Supplementary Note: Sequential edits to an 87-residue minibinder of a bacterial hydrogenase maturation protease

The target is a hydrogenase maturation protease from Bacteria; the sequence shown may be one domain of it.

Target sequence: MTANNKKILLLGFGNPARADDGLGPAVADSIETKNLPDVVVEADYQLTVEDSAQITEYDIVIFADASANGPEPFSFEPLNARQEGSFSSHSVEPAQVMALAEKLFGSKAKAFMLGVRGYEFNRFDAGLSEKAKANMEKAVDFIADLLKTKNFNKLNKEIACF

Starting binder sequence: SERERRRIRRIRRLARIAYRNLKRDLEEDGDSDEELRELDEAYRRFLRTAEENPRNLRVIQRAFRIFLEKLFPLFIRLEERRRRRRQ

Here is the predicted structure of the unmutated complex.
Amino acid sequence: MTANNKKILLLGFGNPARADDGLGPAVADSIETKNLPDVVVEADYQLTVEDSAQITEYDIVIFADASANGPEPFSFEPLNARQEGSFSSHSVEPAQVMALAEKLFGSKAKAFMLGVRGYEFNRFDAGLSEKAKANMEKAVDFIADLLKTKNFNKLNKEIACF
Amino acid sequence: SERERRRIRRIRRLARIAYRNLKRDLEEDGDSDEELRELDEAYRRFLRTAEENPRNLRVIQRAFRIFLEKLFPLFIRLEERRRRRRQ
């Protein structure tokens, strides 16, 4: 086995029945069809605290979600670079999952957030808006290339020039 | 099966690690007596379930999920107190 055998989790989350809130799962589905080695893909409606235990099995975690107000077509950043606190006791966010994994389980996984710009979130209907779909396709191309080359150290260095 | 036995051992180890780490942090924080009681009770319930169902992966996975769900609010409250002290 080679030294480049990193295990990667891509976790897309959101509600496919709520228009562009389905962007996270849609990214996950698209990446899963590519059958990339050493990449595990999961799609869920929302994150849970149990995800923090699963994180311990991976070296890299990519969270994929819709972004209502983020950059077009998408953003991709290390998680925790500029995290502001969230104070929800009943919902779980990516930063909290990683904090639990790190502090309670000793995980050293590196995490990234893919936010795909969406536009329609109030429609009770499956199906991405046309602009969201175009943004997703660009995000999928970017992520697929990143996952094939596994060049995360370059991105980490660019973000961590603090 | 042997795969199930390994998974059960992993879950029990993760529960023990999470318990010890959060307990240590709560003890170091001070003024956490109620949270320590809640954590001890949640862990004891997990251990009881695992002991009563030692080969049932599905039951142990569910017990572990319940344990983590009780643990999460304690962790969030602790992290909020630590953040406020740094400010």

No binding experiment was performed: the structures, and every effect on binding described here, are computed predictions.

Trial 1. The starting design is the first incumbent, and the edit is F72T/F75D/R83D, all on the binder's helix 3. In the incumbent, F72 packs against V49, V92 and L100 of the target, F75 against A99, L100, K103 and L104, and R83 against F87. The predicted outcome for binding is a large decline. The model finds no reliable placement for the variant, so there are no new contacts to read. Probably the loss of two aromatic side chains from a largely apolar surface matters, but the three edits are not separated. The incumbent stays.

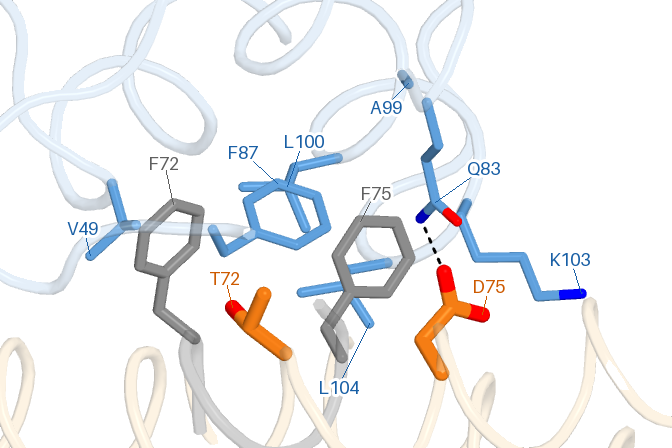
Close-up of F72T and F75D (old side chains gray, new ones orange, target residues blue), with V49, Q83, F87, A99, L100, K103 and L104 of the target drawn. Only one of the repeated predictions is pictured each time, with dashes for its possible hydrogen bonds; the discussion ignores those that don't recur across predictions.

Trial 2. The edit is R7K on helix 1 with L68F and L71E on helix 3. Binder R7 forms a salt bridge with target E57, L68 packs on V49 and F105, and L71 packs on L104. Probably, R7K/L68F/L71E leaves the binder binding the target far less tightly, by the model's estimate. Again the variant has no dependable modelled position. R7K preserves the positive charge, so the likelier sources are the bulkier ring at 68 and the new negative charge at 71, though nothing here tells them apart. The incumbent stays.

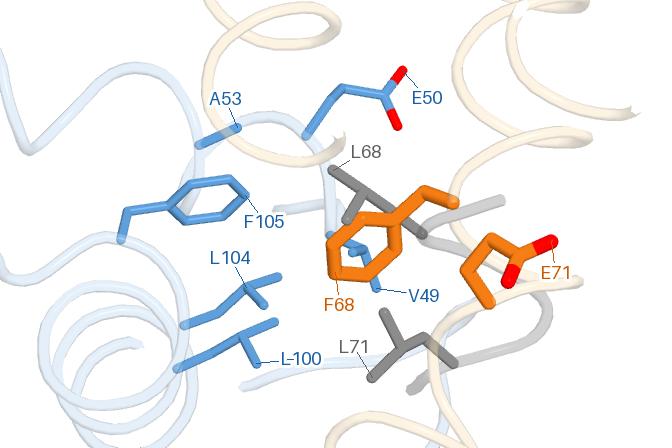
Close-up of L68F and L71E, with V49, E50, A53, L100, L104 and F105 of the target drawn.

Trial 3. The edit is L14Y on helix 1 with E69S and F75W on helix 3. Binder L14 packs on target F105, E69 only grazes V49, and F75 lies against A99, L100, K103 and L104. The L14Y/E69S/F75W variant is predicted to associate with the target less readily than the incumbent. Y14 keeps F105 and adds A53, while S69 is as marginal as E69 was. W75 retains L100 and K103 but loses A99 and L104, and R10 gives up its hydrogen bond to T56. The larger ring at 75 probably fits less well than phenylalanine, although the edits came together. The incumbent stays.

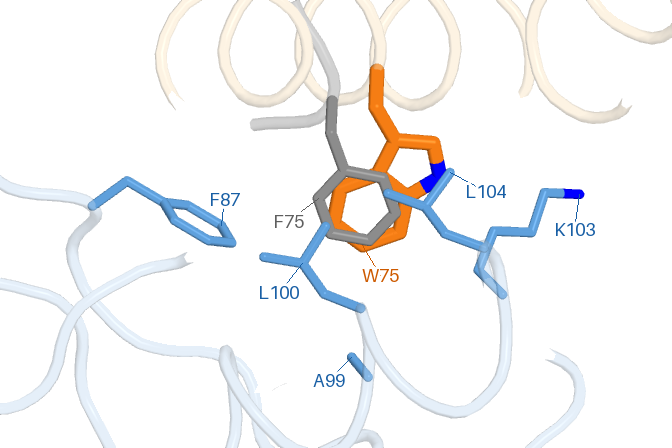
Close-up of F75W, with F87, A99, L100, K103 and L104 of the target drawn.

Trial 4. The edit is R48K on helix 2 with F72K on helix 3. Binder R48 has no lasting contact with the target; F72 packs on V49, V92 and L100. Verdict on the R48K/F72K variant, as predicted: impaired binder. K48 still touches nothing. K72 packs on V49 and S89 and hydrogen-bonds to the backbone of S88 and S89, but V92 and L100 are no longer covered. The new polar contacts probably do not repay the cost of putting a charged side chain where an apolar one had been. Since position 48 lies off the interface, F72K is the more plausible cause. The incumbent stays.

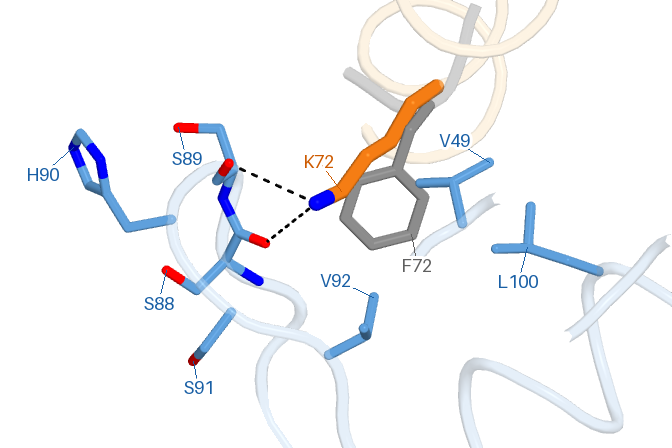
Close-up of F72K, with V49, S88, S89, H90, S91, V92 and L100 of the target drawn.

Trial 5. A change is made to the binder's helix 3: R65I/L68V. R65 packs on target E50 and forms a salt bridge with it, while L68 packs on V49 and F105. The predicted outcome for binding is a decline. I65 still lies against E50 but has no charge to offer it, and the shorter V68 keeps V49 while losing F105. A new contact between binder A18 and target L104 does not make up the difference. Lost charge pairing and lost apolar reach are both likely contributors, in unknown proportion. The incumbent stays.

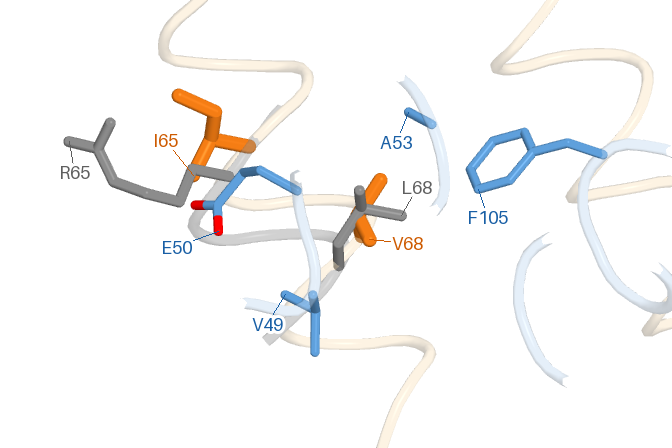
Close-up of R65I and L68V, with V49, E50, A53 and F105 of the target drawn.

Trial 6. The edit is R10A on helix 1 with L71F and E79S on helix 3. Binder R10 hydrogen-bonds to target T56 and forms a salt bridge with E57; L71 packs on L104; E79 comes only marginally near K103. Probably, R10A/L71F/E79S leaves the binder binding the target much less tightly, according to the prediction. The model cannot place this variant with any certainty, so its contacts cannot be described. Alanine at 10 can supply neither the charge nor the hydrogen bond, which is a likely part of the loss, but the role of L71F is unresolved. The incumbent stays.

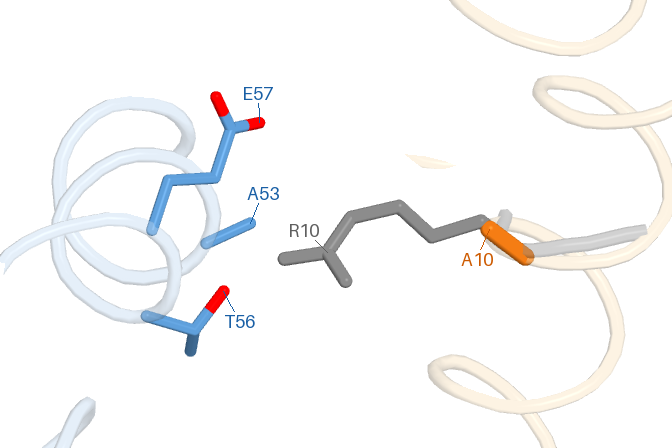
Close-up of R10A, laid onto the earlier design's pose, with A53, T56 and E57 of the target drawn.

Trial 7. The edit is R10Q on helix 1 with L68A and E80D on helix 3. R10 has the T56 and E57 contacts just described, L68 packs on target V49 and F105, and E80 packs on F87. The R10Q/L68A/E80D variant is modelled as associating with the target less readily than the incumbent. Q10 merely brushes E57, A68 merely brushes V49, and D80 reaches nothing; A18 gains L104. Glutamine is polar but uncharged, and alanine is too small to replace leucine's contacts, so both probably weaken the interface. The incumbent stays.

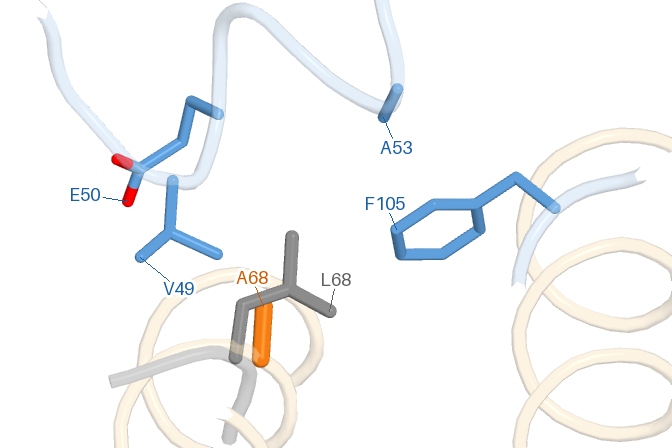
Close-up of L68A, with V49, E50, A53 and F105 of the target drawn.

Trial 8. The edit is N21S on helix 1 with R83K on helix 3. The side chain of binder N21 hydrogen-bonds to the backbone of target L104, and R83 packs on F87. Verdict on the N21S/R83K variant, as predicted: impaired binder. S21 packs on L104 without the hydrogen bond, and K83 has no lasting contact. Serine's shorter side chain probably costs the polar contact, but the loss at F87 happens alongside it and the two cannot be weighed separately. The incumbent stays.

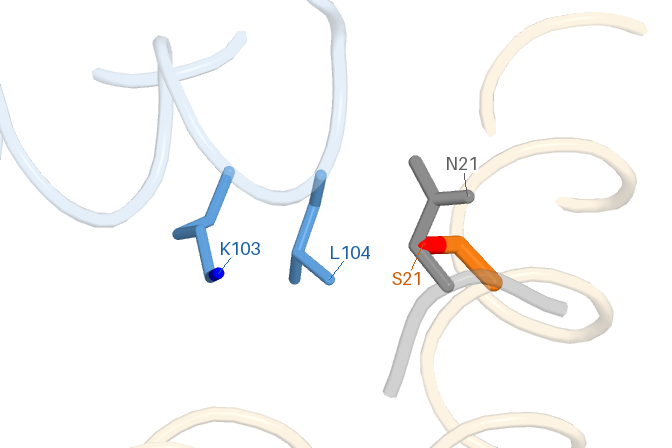
Close-up of N21S, with K103 and L104 of the target drawn.

Trial 9. A change is made to the binder: R7Q on helix 1 and F72A on helix 3. R7 forms a salt bridge with target E57, and F72 packs on V49, V92 and L100. The predicted outcome for binding is an improvement. Q7 has no lasting contact, and A72 retains V49 and L100 while giving up V92. The contacts alone do not explain a gain, since both positions lose some. One possibility is that a small apolar residue at 72 is easier to accommodate than a large ring. The variant becomes the incumbent, carrying both edits.

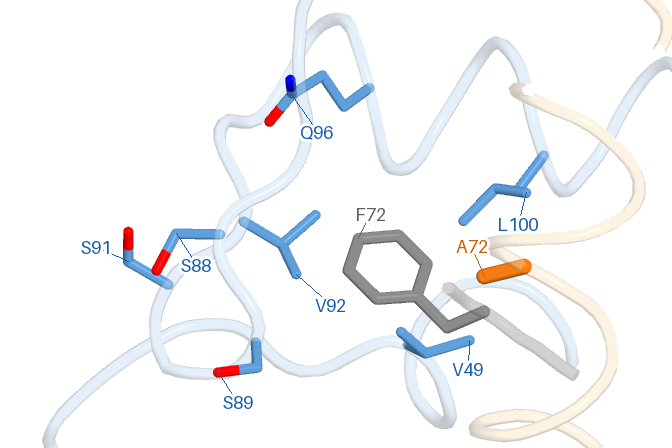
Close-up of F72A, with V49, S88, S89, S91, V92, Q96 and L100 of the target drawn.

Trial 10. The edit is L14W on helix 1 with F75L on helix 3. In the new incumbent, L14 packs on target F105 and F75 on L100 and K103. Probably, L14W/F75L leaves the binder binding the target more tightly, the model indicates. W14 covers A53, Q54 and F105, and L75 packs on K103 and L104. Elsewhere F64 and L68 gain E50, and E79 forms a salt bridge with K103, while R10 keeps its salt bridge with E57 but no longer packs on it. The broader apolar surface of tryptophan is a likely contributor, shared with F75L in unknown measure. The variant becomes the incumbent.

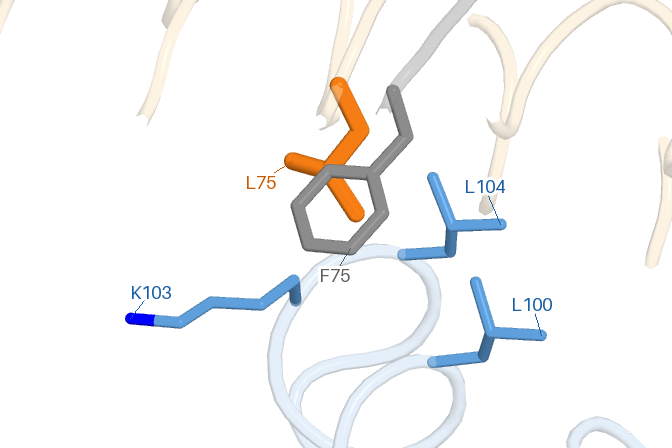
Close-up of F75L, with L100, K103 and L104 of the target drawn.

Trial 11. The edit is A18L on helix 1 with L68D on helix 3. Binder A18 packs on target F105, and L68 on V49, E50 and F105. The A18L/L68D variant is predicted to associate with the target far less readily than the incumbent. Its position on the target is not credibly resolved by the model. Aspartate at 68 would bring a negative charge to an apolar contact that also borders the acidic E50, a probable penalty; the extra bulk at 18 may add to it. The incumbent stays.

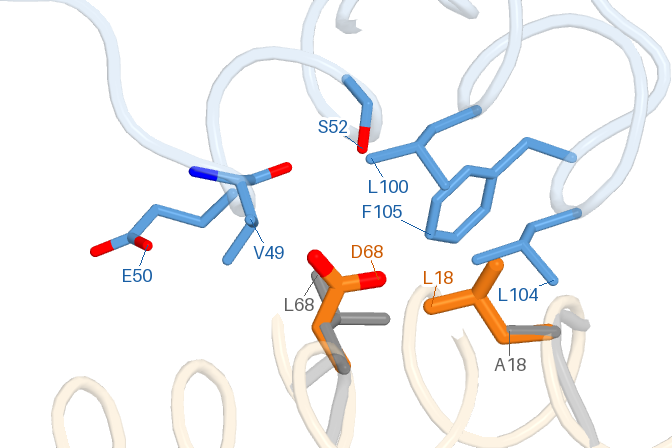
Close-up of A18L and L68D, laid onto the earlier design's pose, with V49, E50, S52, L100, L104 and F105 of the target drawn.

Trial 12. The edit is R10H on helix 1 with L75W on helix 3. Binder R10 forms a salt bridge with target E57, and L75 packs on K103 and L104. Verdict on the R10H/L75W variant, as predicted: impaired binder. H10 makes no lasting contact, whereas W75 touches F87, A99, L100 and K103 but not L104, and E69 gains S89. More contacts at 75 do not rescue the design; the missing charge pair with E57 is a probable reason, though W75 may also share the blame. The incumbent stays.

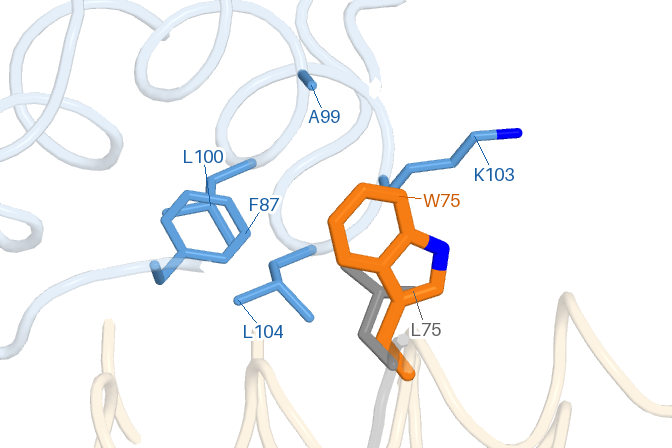
Close-up of L75W, with F87, A99, L100, K103 and L104 of the target drawn.

Trial 13. A change is made to the binder: W14K and N21Y on helix 1, E69Y on helix 3. W14 packs on target A53, Q54 and F105, N21 hydrogen-bonds to the backbone of L104, and E69 barely meets V49 and S89. The predicted outcome for binding is a large decline. K14 gains hydrogen bonds to T56 and the backbone of A53 and a salt bridge with E57, yet R10 loses its own salt bridge with E57. Y21 packs on L104, F105 and G106, and Y69 on V49. K14 probably duplicates a charge pairing that R10 already provided, at the expense of tryptophan's apolar cover. The incumbent stays.

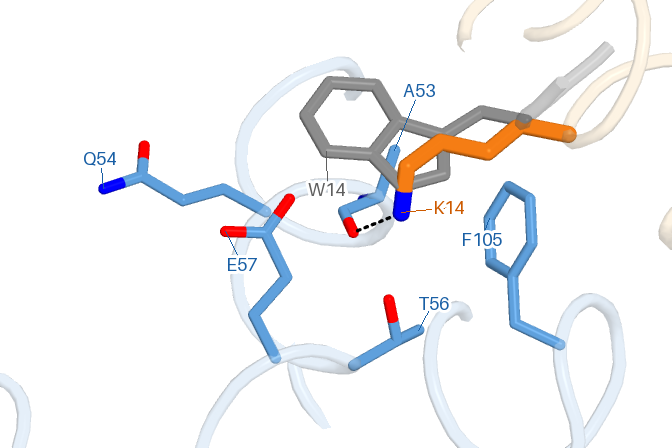
Close-up of W14K, with A53, Q54, T56, E57 and F105 of the target drawn.

Trial 14. The edit is R10K and I17T on helix 1 with E69L on helix 3. Binder R10 forms a salt bridge with target E57, I17 packs on F105, and E69 has only faint contact with V49 and S89. Probably, R10K/I17T/E69L leaves the binder binding the target more tightly, in the model's view. K10 keeps the salt bridge and packs on E57, T17 still packs on F105, and L69 packs on V49, S88 and S89. W14 gains E57, while E79 loses K103. The clearest new contact is at 69, where an apolar side chain probably suits V49 better than a charged one, but no edit is isolated. The variant becomes the incumbent.

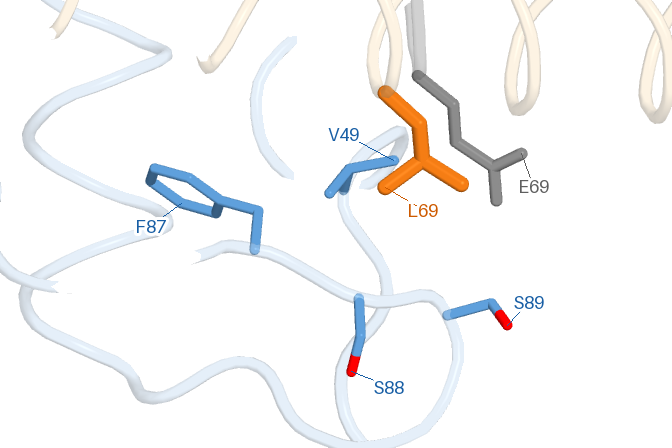
Close-up of E69L, with V49, F87, S88 and S89 of the target drawn.

Trial 15. The edit is R65E/L69I, both on helix 3. Binder R65 packs on target E50 and forms a salt bridge with it; L69 packs on V49, S88 and S89. The R65E/L69I variant is modelled as associating with the target less readily than the incumbent. E65 now sets a negative charge beside E50, and I69 has only a trace of contact with V49. L68 also loses E50, and I76 loses F87. Replacing an attraction with a repulsion at E50 is a likely cause, with L69I a possible second. The incumbent stays.

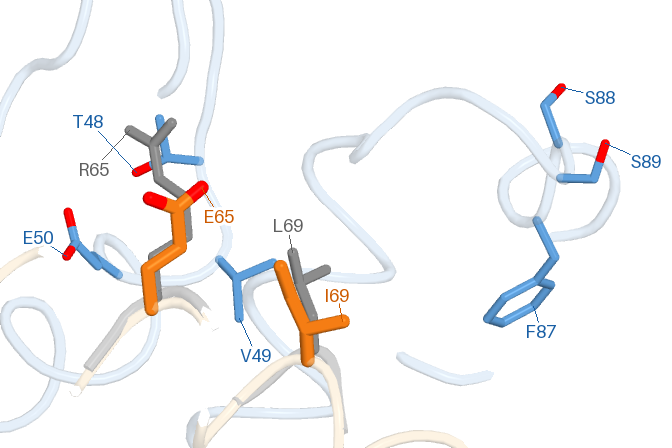
Close-up of R65E and L69I, with T48, V49, E50, F87, S88 and S89 of the target drawn.

Trial 16. The edit is E4D on helix 1 with I60T and E80A on helix 3. None of these three binder residues has a lasting contact with the target in the incumbent. Verdict on the E4D/I60T/E80A variant, as predicted: equivalent binder, or nearly so. D4, T60 and A80 make no lasting contacts either, which probably explains why so little changes. The incumbent stays.

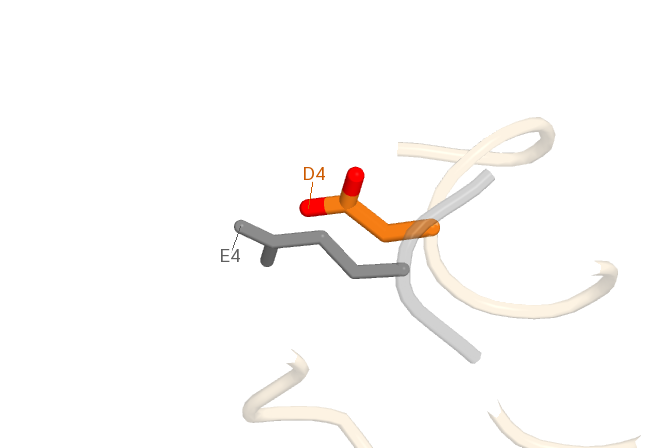
Close-up of E4D, with no target residue close enough to be drawn.

Trial 17. A change is made to the binder: D25M on helix 1 and R81I on helix 3. Neither D25 nor R81 has a lasting contact with the target. The predicted outcome for binding is essentially no change. M25 comes just within reach of K103, and I81 touches nothing. So slight a contact probably counts for little. The incumbent stays.

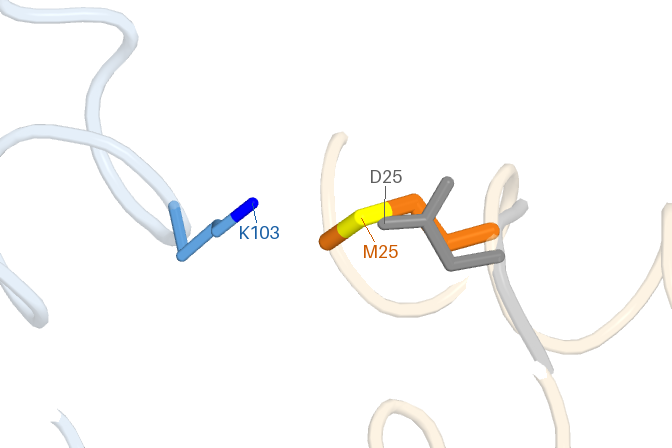
Close-up of D25M, with K103 of the target drawn.

Trial 18. The edit is D25M on helix 1, Y43E on helix 2 and I60T on helix 3. All three original residues lie away from any steady contact with the target. Probably, D25M/Y43E/I60T leaves the binder binding the target about as tightly, as far as the model can tell. M25 again only skims K103, E43 and T60 make no contact, and N21 packs on L104. The edits probably sit too far from the main contacts to matter. The incumbent stays.

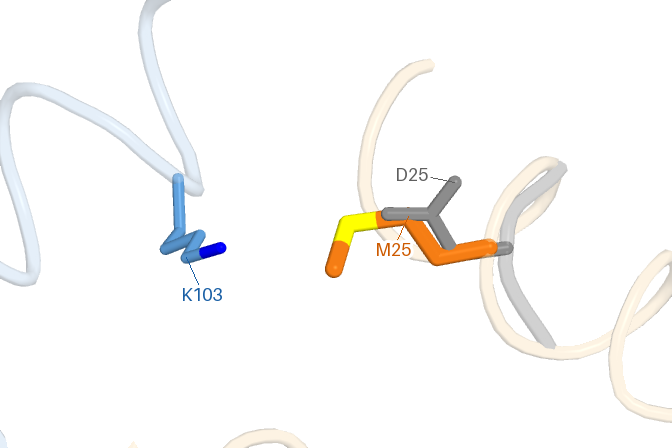
Close-up of D25M, with K103 of the target drawn.

The best design overall is the variant from trial 14, which carries R7Q, R10K, L14W, I17T, E69L, F72A and F75L. It is predicted to bind far better than the starting design.

Final binder sequence: SERERRQIRKIRRWARTAYRNLKRDLEEDGDSDEELRELDEAYRRFLRTAEENPRNLRVIQRAFRIFLLKLAPLLIRLEERRRRRRQ

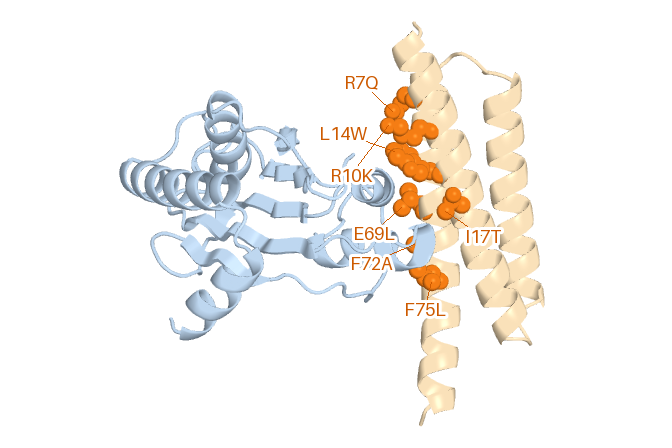
The whole final complex, target pale blue and binder pale orange, with the side chains that differ from the start shown as orange spheres.

What the predictions favor is a two-helix contact surface, apolar at its center and positively charged beside the target's acidic residues. On helix 1, position 10 calls for a positive charge facing E57: arginine and lysine both serve, while alanine, glutamine and histidine all appear in weaker variants. Position 14 favors tryptophan over A53, Q54 and F105; tyrosine and lysine there accompany declines. Position 21 favors asparagine, which reaches the backbone of L104, over serine or tyrosine.

On helix 3, position 65 favors arginine opposite E50, and position 68 favors leucine against V49 and F105: phenylalanine, valine, alanine and aspartate all coincide with losses. Leucine is also favored at 69, over serine, tyrosine and isoleucine, and at 75, where tryptophan twice goes with a decline. Position 72 accepts a small apolar alanine better than lysine or threonine. Most of these comparisons come from combined edits, so they are leanings, not isolated effects.

The things to avoid are negative charge near E50, charged side chains in the apolar center, and the assumption that more contacts mean better binding. The salt bridge from position 7 seems dispensable, and edits at positions 4, 25, 43, 60 and 81, away from the main contacts, are predicted to change little.